The target was a polymerase nucleotidyl transferase domain-containing protein from an Aerophobetes bacterium. Its site combined a hydrophobic patch, the exposed edge of a strand and acidic loops.

Target sequence: MKKKNAISKYLTPNELKALDTLVAKINKMWRGAKFKLFGSKVTGRFDEESDIDVLVLLPCKVTREIENRIVDMVFYINLQFGANISALIFSDEEWNNSPVSVLPIHYFIEKEGISL

The starting binder was a 125-residue nanobody (VHH): EVQLVESGGGLVQPGGSLRLSCAASGVTYSTSDMGWFRQAPGKGREFVATHLLYRRRWRTNYADSVKGRFTISRDNAGNSVYLQMNSLRAEDTAVYYCLFNELYGFSYHDYELYWGQGTQVTVSS

Predicted complex (target, then binder):
């Protein structure tokens, strides 16, 4: 992962391992996936209950089956590491085009997020 | 059926101020995400500001061209959004559209998107 010093400022070593594991698993299944960290773990406005919010951009269309597989990966990684990763999943094409590209969530993540 | 009614546009001199309002009616969920876009003649519609609820915290974001001059806000009921525009410049001349993003079950994949009909802002001497 790029920029580990900036990312690790608000993440524990265990949270970093969980995140690295998720990124590696998704990239193995879908090469060319992109990731952005956003939310409280970027701004530092968090508590013990704060999730690790991750945007996952896939190089293919996101079917219900693909989404379920990623949700399952996140669940088992959270269990394994005691982490609270929350994934928001889109295809890269969907994310960068209307209507998704005009949604408030799009501007929130693009303005505040950190590419992994 | 959701309806968005924009108001507050008009003619103003450079350096002046306007406050735009957008009232949503027919909504089923009062914590929906809202925003403002604008379109100058002959140009595409561009982002101005957003106001969204994410994990029980309000988030605002602005286009770089308006940051520090424009402020987005919403009423306590969450069905109206405002855009306070200060230090207006000629390049702010555009039709301003409000956007209302209604989410079903808090899903960003299951939503409705509504646009207002627009209100003209003209900044001219």
């Amino acid at each position: 992962m790029k920029k580990k010093n900036a990312i690790s400022k608000y993440l524990t070593p265990n949270e970093l391992k969980a995140l690295d594991t998720l990124v590696a698993k998704i990239n193995k299944m879908w090469r060319g996936a992109k990731f952005k960290l956003f939310g409280s773990k970027v701004t530092g406005r968090f508590d013990e209950e704060s999730d690790i919010d991750v945007l996952v951009l896939l190089p293919c269309k996101v079917t219900r089956e693909i989404e379920n597989r990623i949700v399952d990966m996140v669940f088992y990684i959270n269990l394994q590491f005691g982490a609270n990763i929350s994934a928001l999943i889109f295809s890269d094409e969907e994310w960068n085009n209307s209507p998704v590209s005009v949604l408030p969530i799009h501007y929130f993540i693009e303005k505040e997020g950190i590419s992994l | 059926e959701v309806q968005l009614v924009e108001s507050g546009g008009g003619l103003v001199q450079p350096g002046g101020s306007l406050r735009l309002s957008c009232a949503a009616s027919g909504v089923t969920y009062s914590t929906s995400d809202m925003g403002w876009f604008r379109q100058a003649p002959g140009k595409g519609r561009e982002f101005v500001a957003t106001h969204l609820l994410y994990r029980r915290r309000w988030r605002t974001n602005y286009a770089d061209s308006v940051k520090g001059r424009f402020t987005i806000s919403r009423d306590n009921a969450g069905n109206s959004v405002y855009l306070q525009m200060n230090s207006l410049r000629a390049e702010d001349t555009a039709v301003y559209y409000c956007l209302f993003n209604e989410l079903y079950g808090f899903s960003y994949h299951d939503y409705e998107l509504y646009w207002g009909q627009g209100t003209q802002v003209t900044v001219s001497s």

Residues are numbered sequentially along each chain, not by an antibody scheme, and swaps always refer to the binder. All structures and outcomes here were predicted by a model, and none was measured in the lab.

## Trial 1: Y111L

Per the model, binding after Y111L fell far below that of the starting design, which remained the working design. Tyr111 in CDR3 had rested against target Leu103. The leucine variant could not be placed reliably, so its contacts were unknown, but a shorter, branched side chain may have covered that surface less well than a ring.

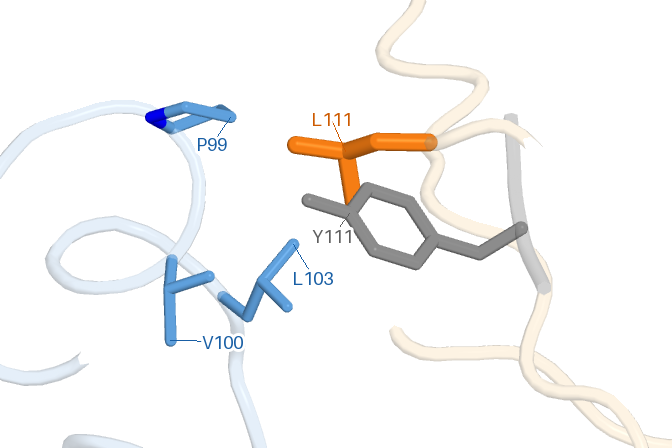
Y111L overlaid on the earlier pose near target Pro99, Val100 and Leu103, with the old side chain gray, the new one orange and target residues blue. Only one of the repeated predictions is pictured each time, with dashes for its possible hydrogen bonds; the discussion ignores those that don't recur across predictions.

## Trial 2: M34L+T50W+R59Y+H109F

When M34L+T50W+R59Y+H109F was evaluated, it hurt predicted binding badly and was dropped. In the binder, Met34 had grazed target Pro104, Thr50 had met Pro104 and Tyr107, and Arg59 had leaned on Phe108. Binder His109 had touched target Phe90 and hydrogen-bonded to the Ile89 backbone, which a phenylalanine side chain cannot do. Tryptophan might also have crowded position 50, but no dependable complex emerged and no single swap could be blamed.

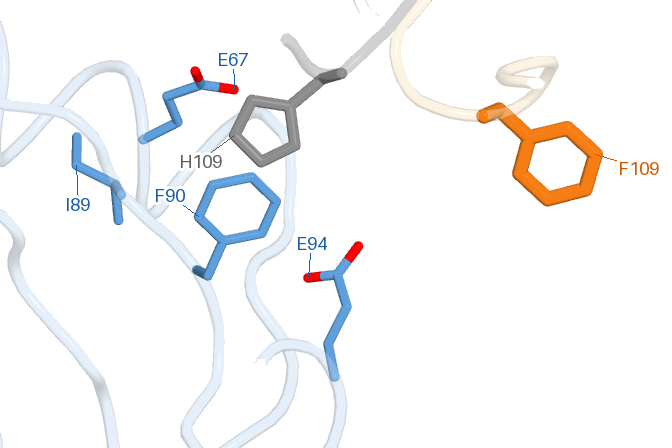
H109F overlaid on the earlier pose, beside target Glu67, Ile89, Phe90 and Glu94.

## Trial 3: L103Y

What L103Y did to modelled binding was strengthen it, and the variant became the working design. The original CDR3 leucine had made no lasting contact, and the tyrosine only brushed target Leu103 and Ile105. Elsewhere in the loop, however, Asn101 gained contact with target Leu103, Tyr108 with Phe90, and Tyr111 with Val100. The ring may have helped indirectly, by settling CDR3 against the hydrophobic patch.

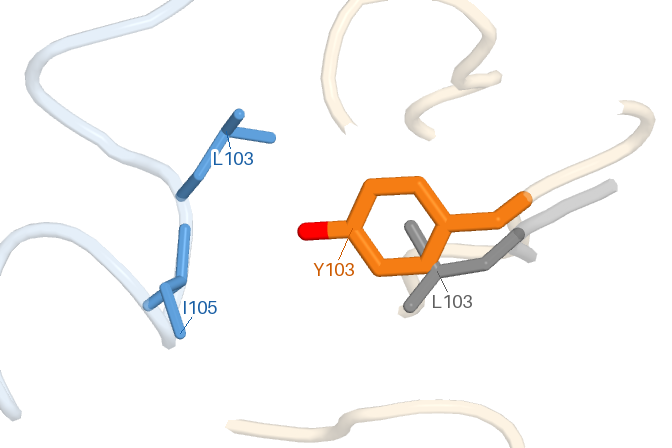
L103Y beside target Leu103 and Ile105.

## Trial 4: R59E+Y108H

R59E+Y108H was expected to weaken the complex greatly and was not kept. Binder Arg59 had touched target Phe108 while lying near the like-charged target Arg45, so glutamate might have seemed a good match. Binder Tyr108 had covered target Leu88, Phe90 and Ile105, and histidine offered a smaller, more polar ring. Without a trustworthy pose, the effects of the two swaps could not be separated.

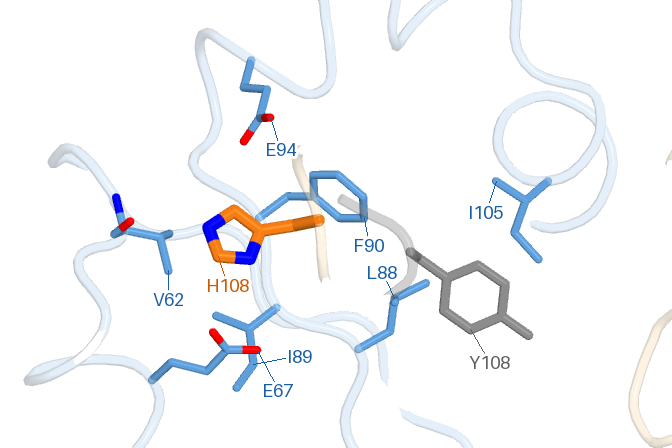
Y108H overlaid on the earlier pose, with target residues including Leu88, Ile89, Phe90 and Ile105.

## Trial 5: R55K+Y111F

Given R55K+Y111F, the model expected improved binding, and both swaps were carried forward. In CDR2, Lys55 made less surface contact than arginine but kept the salt bridges to target Asp51 and Asp53 and the hydrogen bond to Ser86. Binder Phe111 lay against target Pro99, Val100 and Leu103, as tyrosine had. A ring without a hydroxyl plausibly suited those nonpolar neighbours, though such similar contacts did not explain the gain.

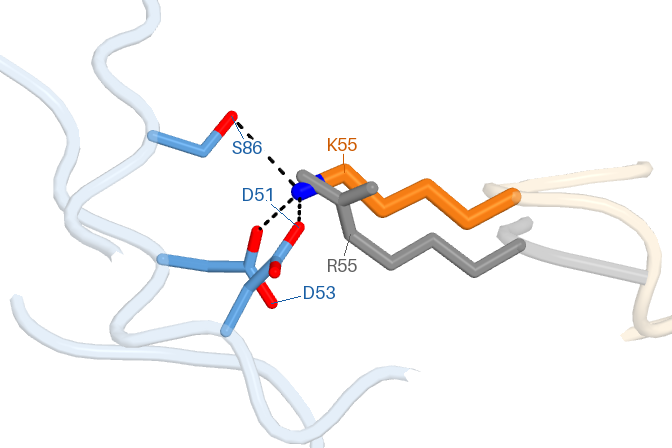
R55K with target Asp51, Asp53 and Ser86.

## Trial 6: L52F+Y54F

Against the target, the L52F+Y54F form was predicted to perform worse than the working design, and it was set aside. At CDR2 position 52, phenylalanine kept target Pro104 and Phe108 but lost Ile105. Binder Phe54 still met target Phe38, Ile105 and Phe108, but without the hydroxyl it lost the hydrogen bond to Asp53. Binder Lys55 also lost its bond to target Ser86. These losses apparently outweighed gains in CDR3, including a hydrogen bond from Ser107 to target Glu67.

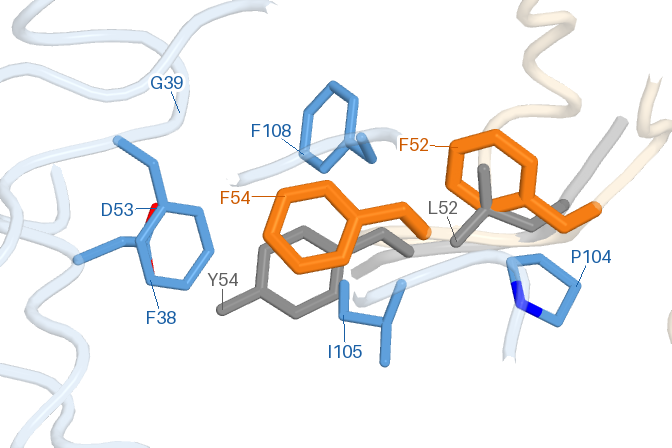
L52F and Y54F with target residues including Phe38, Asp53, Pro104, Ile105 and Phe108.

## Trial 7: L52W+N101V+Y108N+L113V

In the model, L52W+N101V+Y108N+L113V moved binding upward, giving a new working design. Binder Trp52 covered target Pro104, Ile105 and Phe108, as leucine had, but with a broader side chain. In CDR3, Val101 kept the contact with target Leu103 and was a better chemical match for it than asparagine. Binder Val113 settled against target Pro99 and Val102, which leucine had only skimmed.

Binder Asn108 gave up target Ile105 but kept Leu88 and Phe90. It also formed a backbone hydrogen bond with target Glu67 and bonded to the backbone of Ile89, as suits a small amide at a strand edge. Any of the four swaps could have contributed.

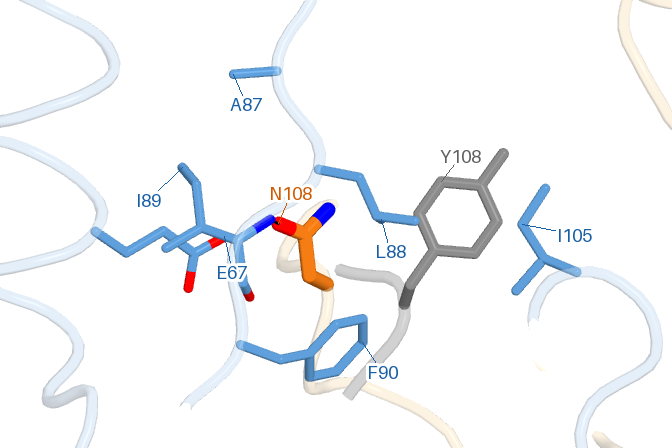
Y108N with target residues including Glu67, Leu88, Ile89, Phe90 and Ile105.

## Trial 8: W52F+R56G+N108Y+V113L

On evaluation, W52F+R56G+N108Y+V113L hurt computed binding severely and was discarded. Binder Phe52 again missed target Ile105, and Leu113 lost Pro99. Binder Tyr108 regained target Ile105 but surrendered the hydrogen bonds to Glu67 and Ile89, although neighbouring His109 picked up the Ile89 backbone. CDR2 position 56 made no persistent contact either way, but glycine could have loosened the loop. The damage may have been spread over several swaps.

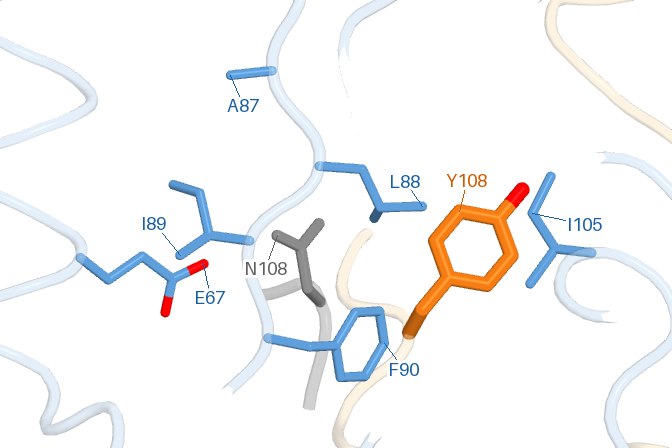
N108Y with target residues including Glu67, Leu88, Ile89, Phe90 and Ile105.

## Trial 9: H109W

The predicted effect of H109W was to weaken binding, so histidine stayed. In CDR3, His109 had sat against target Val62 and Phe90 and hydrogen-bonded to Glu94. Tryptophan touched Phe90 and Glu94 but lost that bond and the Val62 contact, while binder Asn108 lost its backbone bond to target Glu67. The position seemed to suit a compact polar ring, with extra bulk disturbing its neighbour.

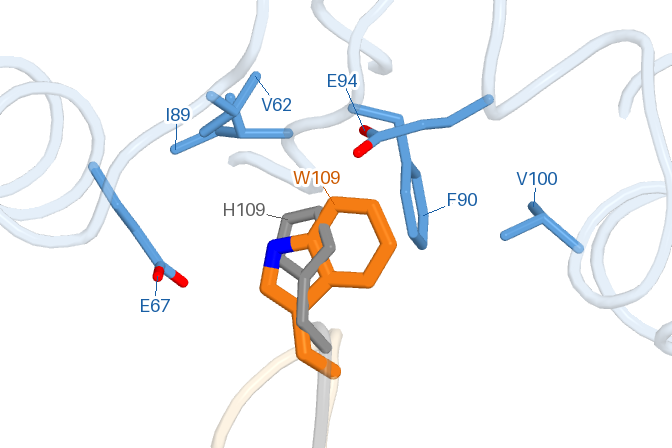
H109W with target residues including Val62, Glu67, Phe90 and Glu94.

## Trial 10: V101K

V101K was expected to leave the complex much weaker and was rejected. The lysine still touched target Leu103, but binder Phe111 lost target Val100, Val113 lost Val102, and framework Asp64 lost its salt bridge to target Lys111. A long, charged side chain beside the hydrophobic patch probably shifted the binder's seating, and a new contact between binder Leu99 and target Val102 did not compensate.

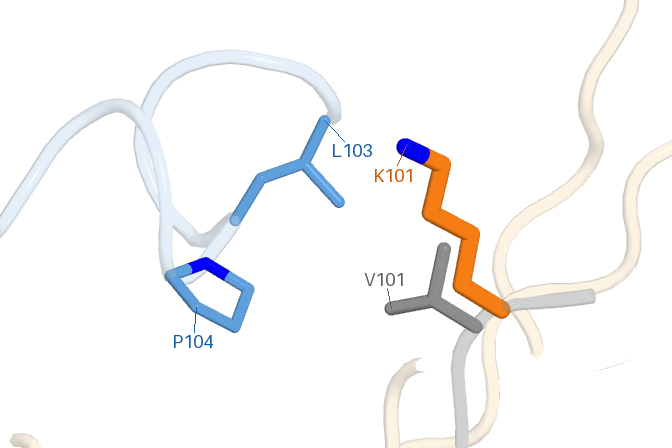
V101K beside target Leu103 and Pro104.

## Trial 11: D33Y+Y103G+H109M+D110A

With D33Y+Y103G+H109M+D110A, the model expected sharply diminished binding, and the working design stood. Asp33 in CDR1 had rested on target Pro104, which binder Tyr103 had touched lightly. The CDR3 swaps removed that tyrosine's ring, the histidine that bonded to target Glu94, and the aspartate that formed a salt bridge with target Arg64. Each was a plausible cost, but the variant's placement was too uncertain to tell them apart.

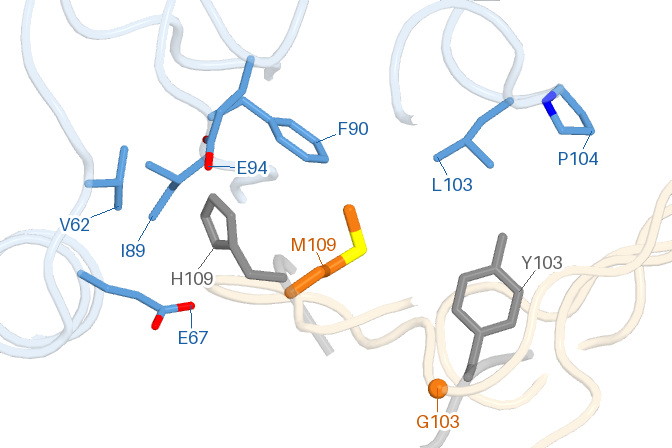
H109M and Y103G overlaid on the earlier pose, with target residues including Phe90, Glu94, Leu103 and Pro104.

## Trial 12: R57G

The R57G form was predicted to perform about on a par with the working design, which was retained. Arg57 in CDR2 had formed salt bridges with target Asp47 and Glu48. Glycine lost them, and binder Lys55 lost contact with target Glu49. These charge pairs apparently contributed little, perhaps because water competes well for charges on exposed loops.

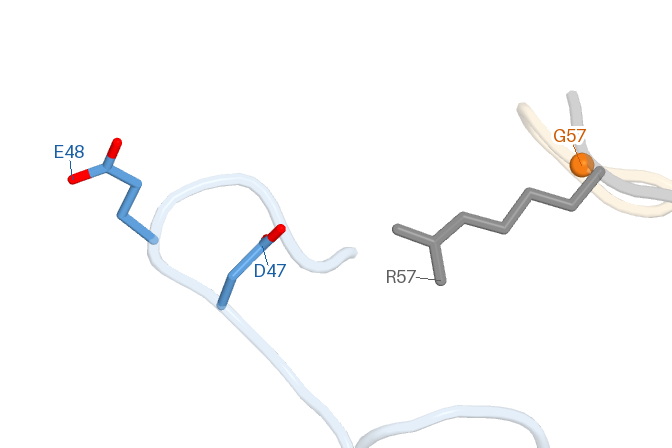
R57G near target Asp47 and Glu48.

## Trial 13: W52I

Per the model, binding went down after W52I, and tryptophan was kept. Of target Pro104, Ile105 and Phe108, isoleucine reached only Pro104, and binder Tyr54 also lost target Phe108. Since leucine had reached the whole group earlier, shape probably mattered as well as size: isoleucine branches close to the backbone and may have fitted this surface poorly.

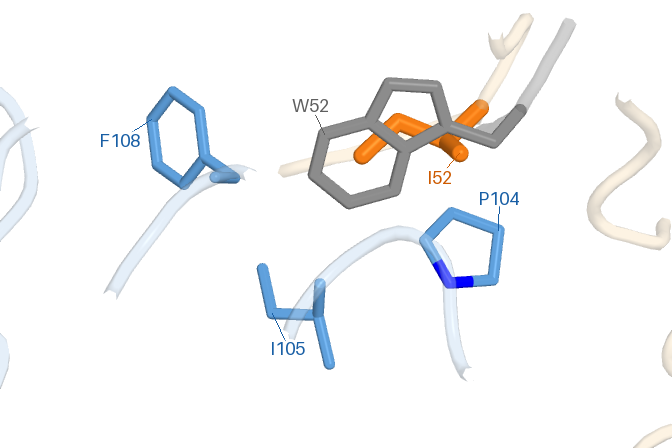
W52I with target Pro104, Ile105 and Phe108.

## Trial 14: K55Q+R59N

K55Q+R59N neither clearly helped nor hurt predicted binding and was not adopted. Binder Gln55 replaced the salt bridges to target Asp51 and Asp53 with a hydrogen bond to Asp53, and lost contact with Glu49. CDR2 position 59 had no stable partner before or after. Binder Tyr54 gained target Gly39, and framework Asn61 bonded to the backbone of target Pro104. With those adjustments, a neutral polar residue seemed sufficient at position 55.

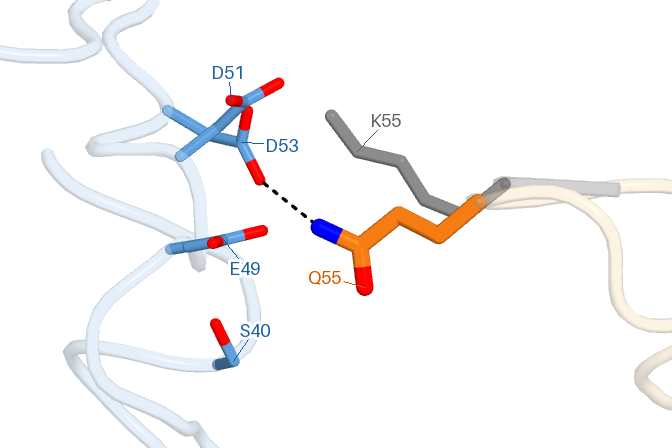
K55Q with target Ser40, Glu49, Asp51 and Asp53.

## Trial 15: Y103L+F111Y

What Y103L+F111Y did to computed binding was weaken it, so neither swap was kept. Both restored starting residues in CDR3. Leucine lost the light contacts of binder Tyr103 with target Leu103 and Pro104, while binder Tyr111 kept target Pro99 and Leu103 but lost Val100. This agreed with trials 3 and 5, though each swap's share was unknown.

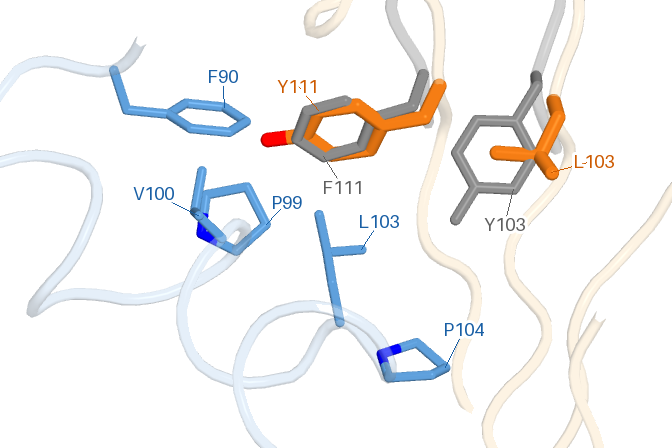
F111Y and Y103L with target residues including Pro99, Val100, Leu103 and Pro104.

## The final design

The best design overall came from trial 7 and carried L52W+R55K+N101V+L103Y+Y108N+Y111F+L113V. Its interface was modelled with confidence, and its predicted binding was far better than the start's.

Final sequence: EVQLVESGGGLVQPGGSLRLSCAASGVTYSTSDMGWFRQAPGKGREFVATHWLYKRRWRTNYADSVKGRFTISRDNAGNSVYLQMNSLRAEDTAVYYCLFVEYYGFSNHDFEVYWGQGTQVTVSS

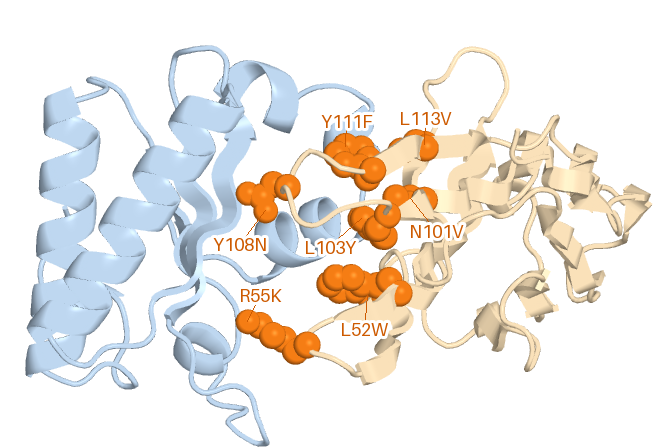
The final complex, with the target pale blue, the binder pale orange and side chains that differ from the start as orange spheres.

## What the target wanted

The predictions favored close nonpolar coverage of the target from Pro99 to Phe108. Binder Trp52 and Tyr54 supplied it from CDR2, with the tyrosine hydroxyl also reaching target Asp53. Val101, Phe111 and Val113 supplied it from CDR3, apparently supported by Tyr103, while framework Phe37, Phe47 and Trp115 covered target Val102 and Tyr107.

Around the strand edge, they favored compact polar residues: binder Ser107 and Asn108 toward target Glu67, Asn108 also toward the Ile89 backbone, and His109 toward Glu94. Binder Asp110 paired with target Arg64, though it was never changed alone. Positive charge at binder positions 55 and 57, facing the acidic loops, appeared optional.

The clearest swaps to avoid, each predicted to weaken binding on its own, were lysine at binder position 101, leucine at 111, tryptophan at 109 and isoleucine at 52. Phenylalanine at 52 or 54 was also suspect, but appeared only alongside other swaps.